Substitutions in a minibinder against ribonuclease VapC

The starting design is a 94-residue minibinder set against ribonuclease VapC from Chromatiaceae. All structures and outcomes here are computed, and none has been confirmed by experiment.

Target sequence: MSAQRRGRQSYVSDISLIDANVILRYLLADHPELHLRSKTILDAVRTDGRRVLIPESVLAECVYVMQRIYQVPRAEIASKLAILLGFPGVTGEGLPILRQSLAIYADTNLSFVDTLIAAHAAARQQPVETFDKGLRRYLDLQLKSDV

Starting binder sequence: QDPYRFFFRRRDRKARTDNMRRVIEENFSGDDRDILLALLDAVEKGDPSARSKLRAAEEAIDDSSDLSSDELSLAWRVVEILRWWARDYADDHQ

Co-folded model of the target and the binder:
């Protein structure tokens, strides 16, 4: 009974992983040919039932490049990526964490990695061990606003 | 909100290269900065020498003992992006 799941090719072909350059070329449109190829992929995710998974590390790379190299404002990064995460074909059990992390990112000066930690801590109701004073302050304020 | 309003058009190329120039100038110094700026100039002009300048930048980054881990990570991403731009800008000057 338990051995039957390993041969199912359809699960592998139904959901693609997607890397940061596909997302970045789609949003930033700084390479016309790669933008068009990325648009083909992401339009299918948006309207044609194509399914993709976006790992936390991929989203973190997107945030890093948009912030450090393209100097996009934090609120705009969060807004654009949240819209993309809302495409019907974007799937995965981590999606609520990614959305919450972007919301925290927009409203704070935390690194995106720290916003992921904060989002996980809130979802799990678990304490965080950190040496980062900014993250510690954020977490303490969340406890204080809990009325 | 429509993500399509987020897209940069081809005519935004100057703003894009001006921004990259600022990133390079703010984060690098000495030979590393000079190599990256020379690469950016060649890429902006669609100069065939951009390929060899890409190679020189990669070698300089590999050989550098002066870059912090954060600077090194940024340098490799800058080179990756400039490699993508080099193809786009060269095609437009053909």

The binder's opening loop lies across target residues including Tyr26, Leu28, Lys80 and Ile83. Its first helix hydrogen-bonds to the target's Arg68, Gln71 and Ile69 backbone. Its fourth helix rests on the target's Tyr64, Ile69 and Tyr70, forms a salt bridge with Glu61 and reaches the stretch from Asp30 to Pro32. Each mutant is made from the best design so far, called the template, and compared with it.

1. Would Arg16 to Asn change how the binder holds the target? Yes, it is predicted to bind more weakly. Arg16, in the first helix, lies against the target's Asp30, and the mutant cannot be placed reliably. A long, positive side chain probably suits this acidic neighbor better than a short, neutral one.

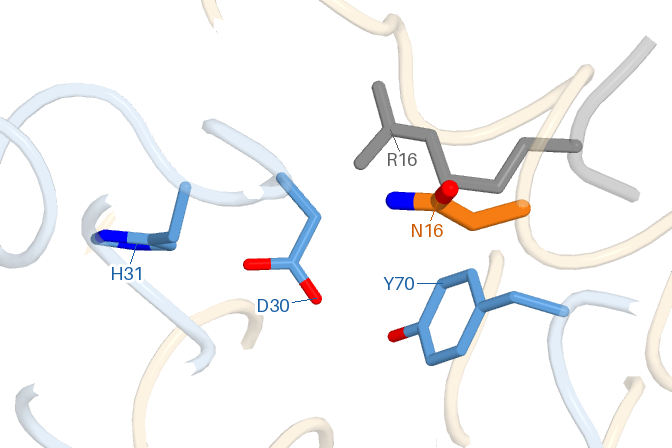
Arg16 to Asn, with the old side chain gray, the new one orange and target residues Asp30, His31 and Tyr70 blue. Throughout, dashed lines are the polar contacts of just the one model drawn; the discussion ignores those that don't recur across predictions.

2. Does Phe8 to Leu, together with Asp88 to Thr, improve binding? No, predicted binding gets worse. In the template's loop, Phe8 rests on the target's Leu28 and shares a backbone hydrogen bond with it, while Asp88 in the fourth helix meets the target's Pro32. The mutant has no dependable fit to inspect, and either substitution could be responsible.

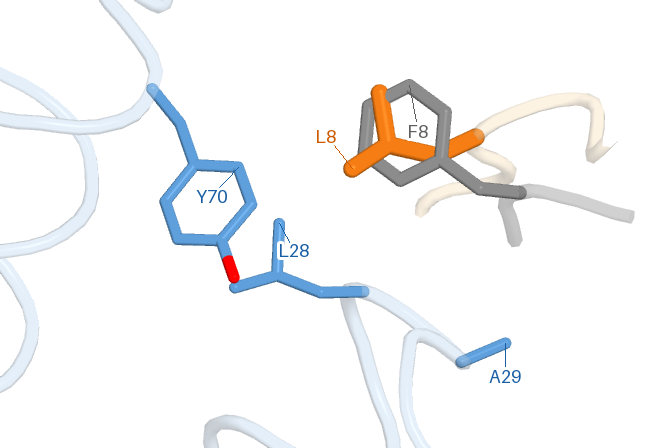
Phe8 to Leu beside target residues Leu28, Ala29 and Tyr70.

3. Is the Gln1 to Ile mutant a stronger binder than the template? No, it is modelled as about equivalent, and the template stays. Gln1, at the tip of the opening loop, touches the target's Ile83, whereas Ile1 only grazes the target's Arg46. The binder's Tyr4 also leaves the target's Tyr26, so these contacts appear to contribute little.

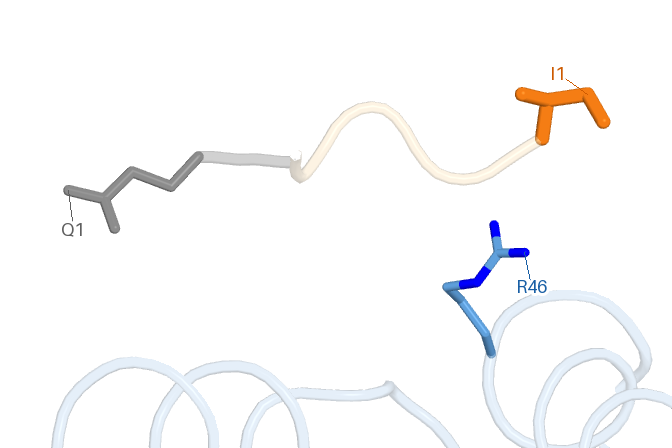
Gln1 to Ile near target Arg46, with the old binder laid onto the new pose.

4. What is the verdict on Tyr4 to Phe with Val78 to Thr: tighter, looser or the same? About the same in the prediction, and neither is kept. Without its hydroxyl, loop residue 4 loses a hydrogen bond to the target's Arg46, but the ring stays on Tyr26 and adds the target's Leu27, Lys80 and Ile83, perhaps an even trade. In the fourth helix, Thr78 brushes the target's Ile69 just as valine does.

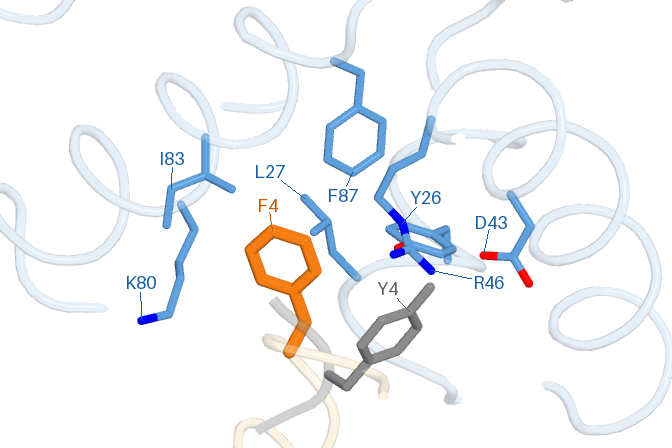
Tyr4 to Phe among target residues including Tyr26, Leu27, Arg46, Lys80 and Ile83.

5. Would Leu74 to Gln plus Trp84 to Gln make any difference? Yes, binding is expected to weaken. Both sit in the fourth helix, Leu74 against the target's Arg68 and Ile69, and Trp84 against its His31. Polar amides plausibly cover these surfaces less well, but the mutant's placement is uncertain and the two effects cannot be separated.

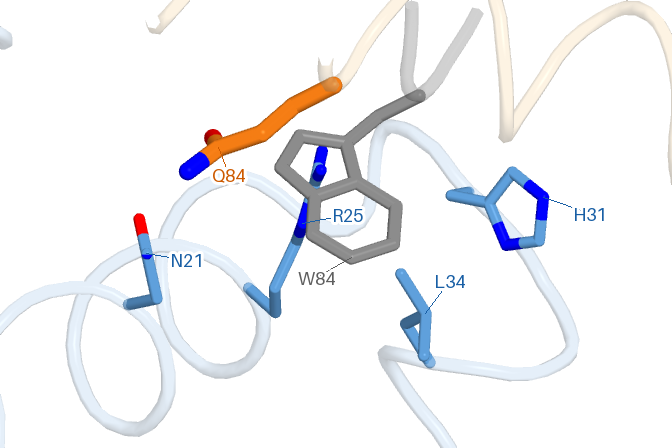
Trp84 to Gln with target residues Asn21, Arg25, His31 and Leu34.

6. Does pairing Gln1 to Leu with Met20 to Val improve binding? No, computed binding is worse, with no convincing bound arrangement. In the template, Gln1 meets the target's Ile83, and Met20 in the first helix lightly touches its Ile69. Since position 1 tolerates isoleucine, suspicion leans toward position 20, though this pair cannot settle the matter.

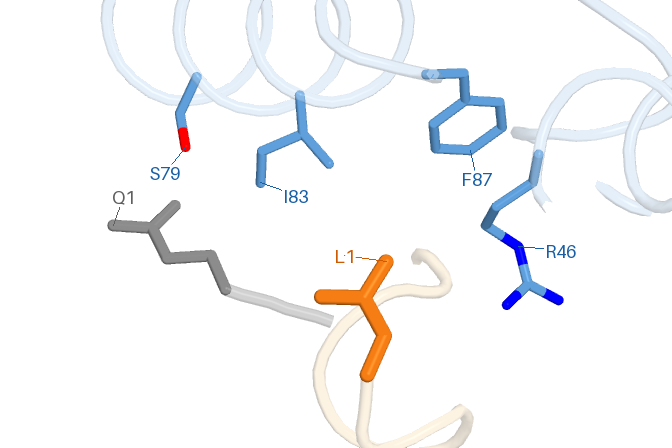
Gln1 to Leu near target Arg46, Ser79, Ile83 and Phe87, with the mutant laid onto the earlier design's pose.

7. Is the Met20 to Ile mutant a stronger binder than the template? No, it is predicted to be weaker. Methionine's faint contact with the target's Ile69 hardly explains this, and the mutant gives no trustworthy contacts to compare. Isoleucine and valine both branch next to the backbone, which may suit this helical position less well than flexible methionine.

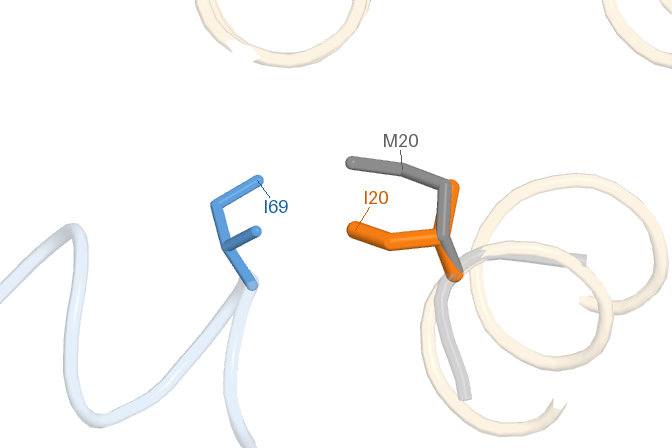
Met20 to Ile next to target Ile69.

8. Tighter, looser or the same with Asn27 to His? Looser, by prediction. Asn27 in the first helix hydrogen-bonds to the target's Arg68, while the mutant finds no well-defined seat on the target. The bulkier ring may be unable to reproduce the amide's bonding geometry. The starting design remains the template.

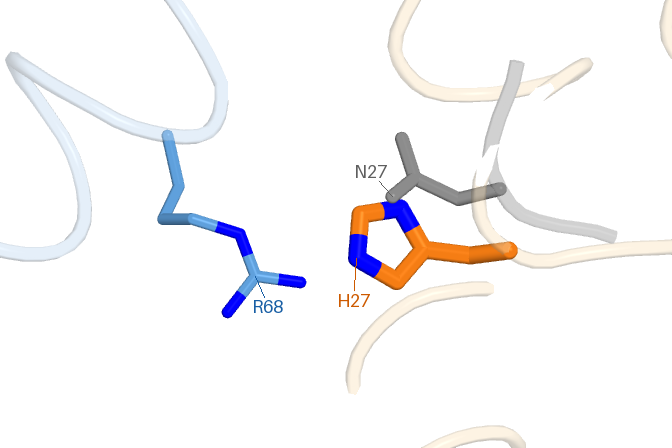
Asn27 to His next to target Arg68.

9. Would Ser73 to Trp with Arg77 to Phe alter binding? Yes, modelled binding is weaker. In the fourth helix, Ser73 skims the target's Tyr64, while Arg77 forms a salt bridge with its Glu61 and lies along its Tyr64 and Ile69. Losing the charge pair or crowding in two large rings could each hurt, and the mutant's position is too uncertain to tell which does.

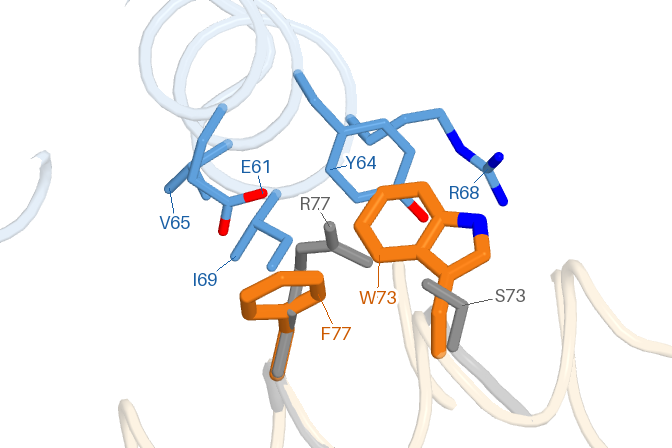
Arg77 to Phe and Ser73 to Trp near target Glu61, Tyr64 and Ile69, with the mutant laid onto the earlier design's pose.

10. Does Val23 to Ala improve binding? Yes, predicted binding improves, and this mutant becomes the template. Val23 in the first helix makes only glancing contact with the target's Arg68, Ile69 and Gln71, whereas alanine settles against Ile69 and Gln71. The smaller side chain may let the helix sit closer. The gain comes even though binder Arg22 loses its hydrogen bond to target Gln71 and binder Tyr4 no longer rests on target Arg46.

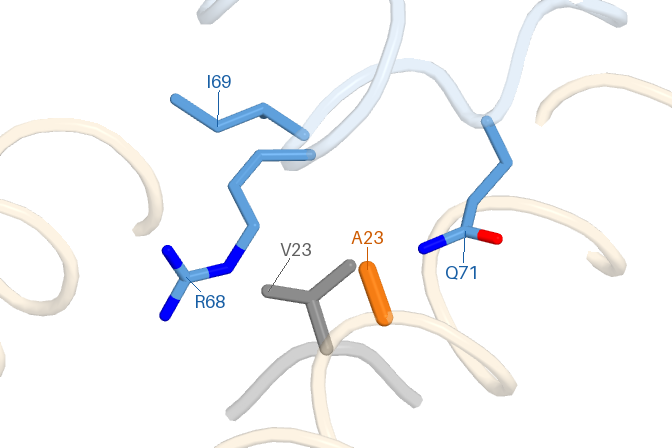
Val23 to Ala with target residues Arg68, Ile69 and Gln71.

11. Is the mutant combining Arg5 to Ala and Arg77 to Ala a stronger binder than the template? No, it is predicted to be far weaker, and how it would sit is unclear. Arg5 in the loop only brushes the target's Tyr26, Ala29 and His35, while Arg77 pairs with its Glu61 and touches its Ile69. Removing that salt bridge is a plausible cause, consistent with mutant 9, but neither mutant changes Arg77 alone.

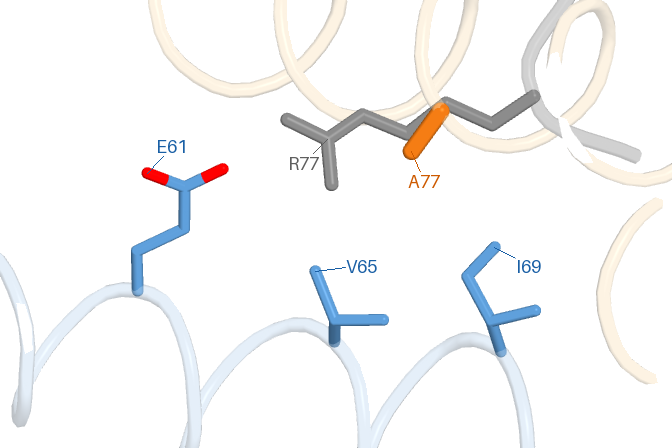
Arg77 to Ala with target residues Glu61, Val65 and Ile69.

12. What is the verdict on Val78 to Ile: tighter, looser or the same? Tighter, as computed, so Ile78 joins Ala23 in the template. Valine at this fourth-helix position now has no consistent target contact, while isoleucine just reaches the target's Ile69. The extra carbon may extend the nonpolar surface, though so light a touch is only a partial explanation.

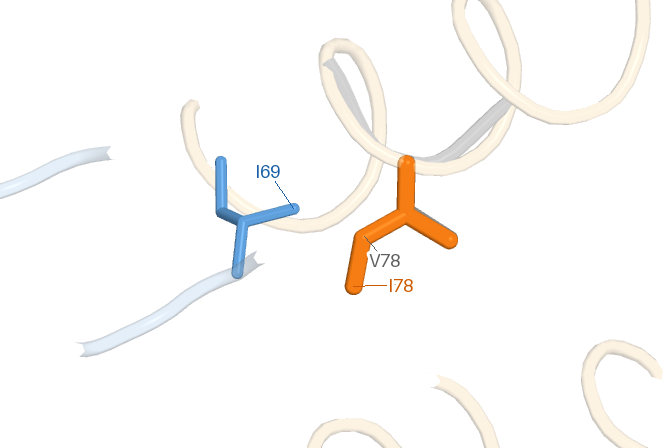
Val78 to Ile beside target Ile69.

13. Would Ser73 to Arg with Arg87 to Glu leave binding any different? Yes, it is expected to be weaker. Neither fourth-helix position steadily touches the target in the template, and Glu87 does not either. Arg73 gains a salt bridge to the target's Glu61 and contact with its Tyr64, while binder Ile78 and Trp84 settle on target Ile69 and Asn21, respectively. However, binder Ala23 comes away from target Ile69 and Gln71, and binder Arg77 from Ile69, losses that may outweigh the gains.

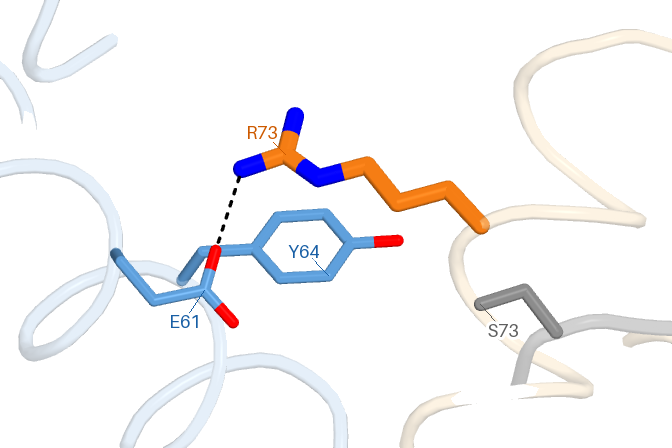
Ser73 to Arg with target residues Glu61 and Tyr64.

14. Does Asp88 to Val improve binding? No, it worsens predicted binding. Asp88 has no lasting target contact in this template, whereas valine meets the target's Pro32. Binder Asp70 also gains a salt bridge to target Arg68, and binder Ile78 closes on target Ile69. These added contacts do not explain the decline.

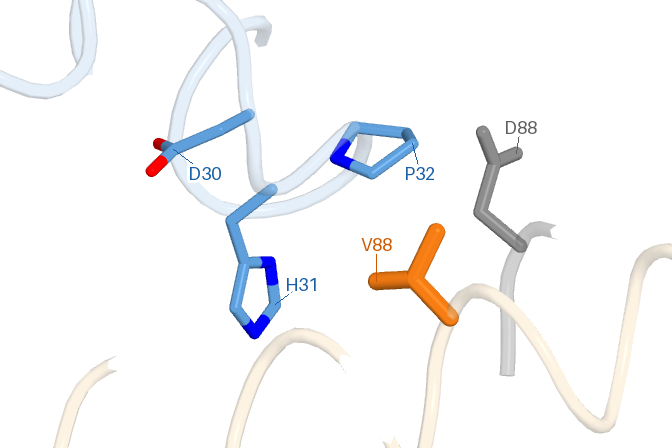
Asp88 to Val near target residues Asp30, His31 and Pro32.

15. Is the mutant with Arg10 to Phe and Trp84 to Leu a stronger binder than the template? Yes, it is modelled as stronger, and both substitutions are carried forward. Arg10 in the loop has no stable partner on the target, but phenylalanine nestles against the target's Leu28, Tyr70 and Val72. Leu84 keeps tryptophan's contacts with the target's Arg25 and His31. Elsewhere, binder Ile78 presses on target Ile69 as binder Arg77 leaves it, and binder Ala23 parts from target Gln71. Covering a nonpolar patch with a ring is an appealing explanation, but neither substitution is tested alone.

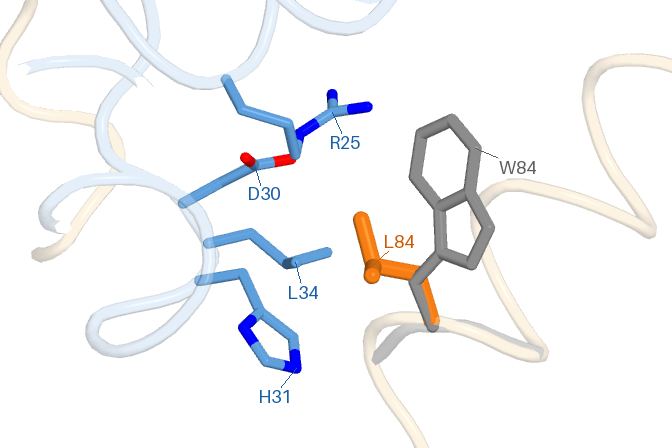
Trp84 to Leu near target Arg25, Asp30, His31 and Leu34, with the old binder laid onto the new pose.

16. Tighter, looser or the same with Asn19 to Gly? Looser in the prediction, so the template stands. Asn19 in the first helix lies against the target's Tyr70 and hydrogen-bonds to its backbone, while glycine merely grazes the target's Ile69 and Gln71. The lost bond and glycine's tendency to loosen helices probably both contribute.

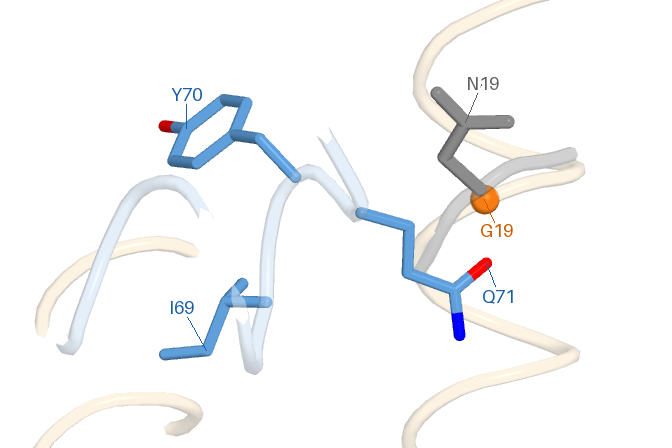
Asn19 to Gly with target residues Ile69, Tyr70 and Gln71.

The best design overall is mutant 15, which carries Arg10 to Phe, Val23 to Ala, Val78 to Ile and Trp84 to Leu. It is predicted to bind far better than the starting design, and its interface is modelled with confidence.

Final binder sequence: QDPYRFFFRFRDRKARTDNMRRAIEENFSGDDRDILLALLDAVEKGDPSARSKLRAAEEAIDDSSDLSSDELSLAWRIVEILRLWARDYADDHQ

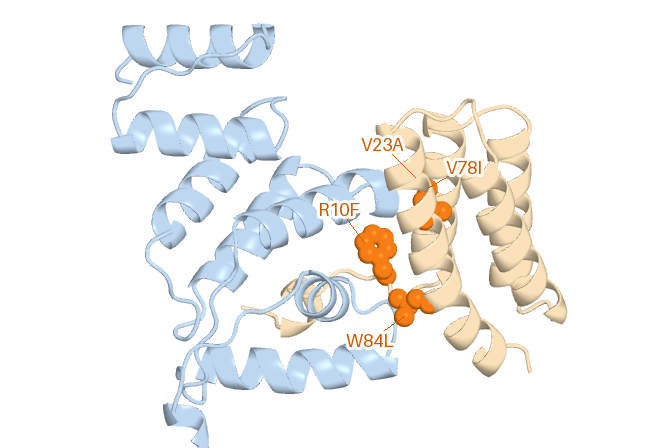
The whole final complex, with the target pale blue, the binder pale orange and the side chains that differ from the start as orange spheres.

What does this target want from a binder? The predictions favor close nonpolar cover around the target's Ile69 and Tyr70. The binder supplies it with flexible Met20, small Ala23, and aliphatic Leu74, Ile78 and Ile81. An aromatic ring at binder position 10, against the target's Leu28, Tyr70 and Val72, is favored in combination with leucine at 84. Binder Phe6 and Phe7 extend the cover to the target's Tyr26 and Leu27.

Around that core, the predictions favor keeping the polar partners: binder Arg16 at target Asp30, Asn19 at the target's Tyr70 backbone, Asn27 at its Arg68 and probably Arg77 at its Glu61. Binder Trp85 also hydrogen-bonds to target Asp30, though it is never varied.

On the binder, the predictions disfavor branching next to the backbone at position 20, valine at 88, and the replacements tried for those polar partners. They give little reward for the changes tried at positions 1 and 4. Extra contacts alone are a poor guide, since a mutant can gain a salt bridge and still be predicted to bind more weakly.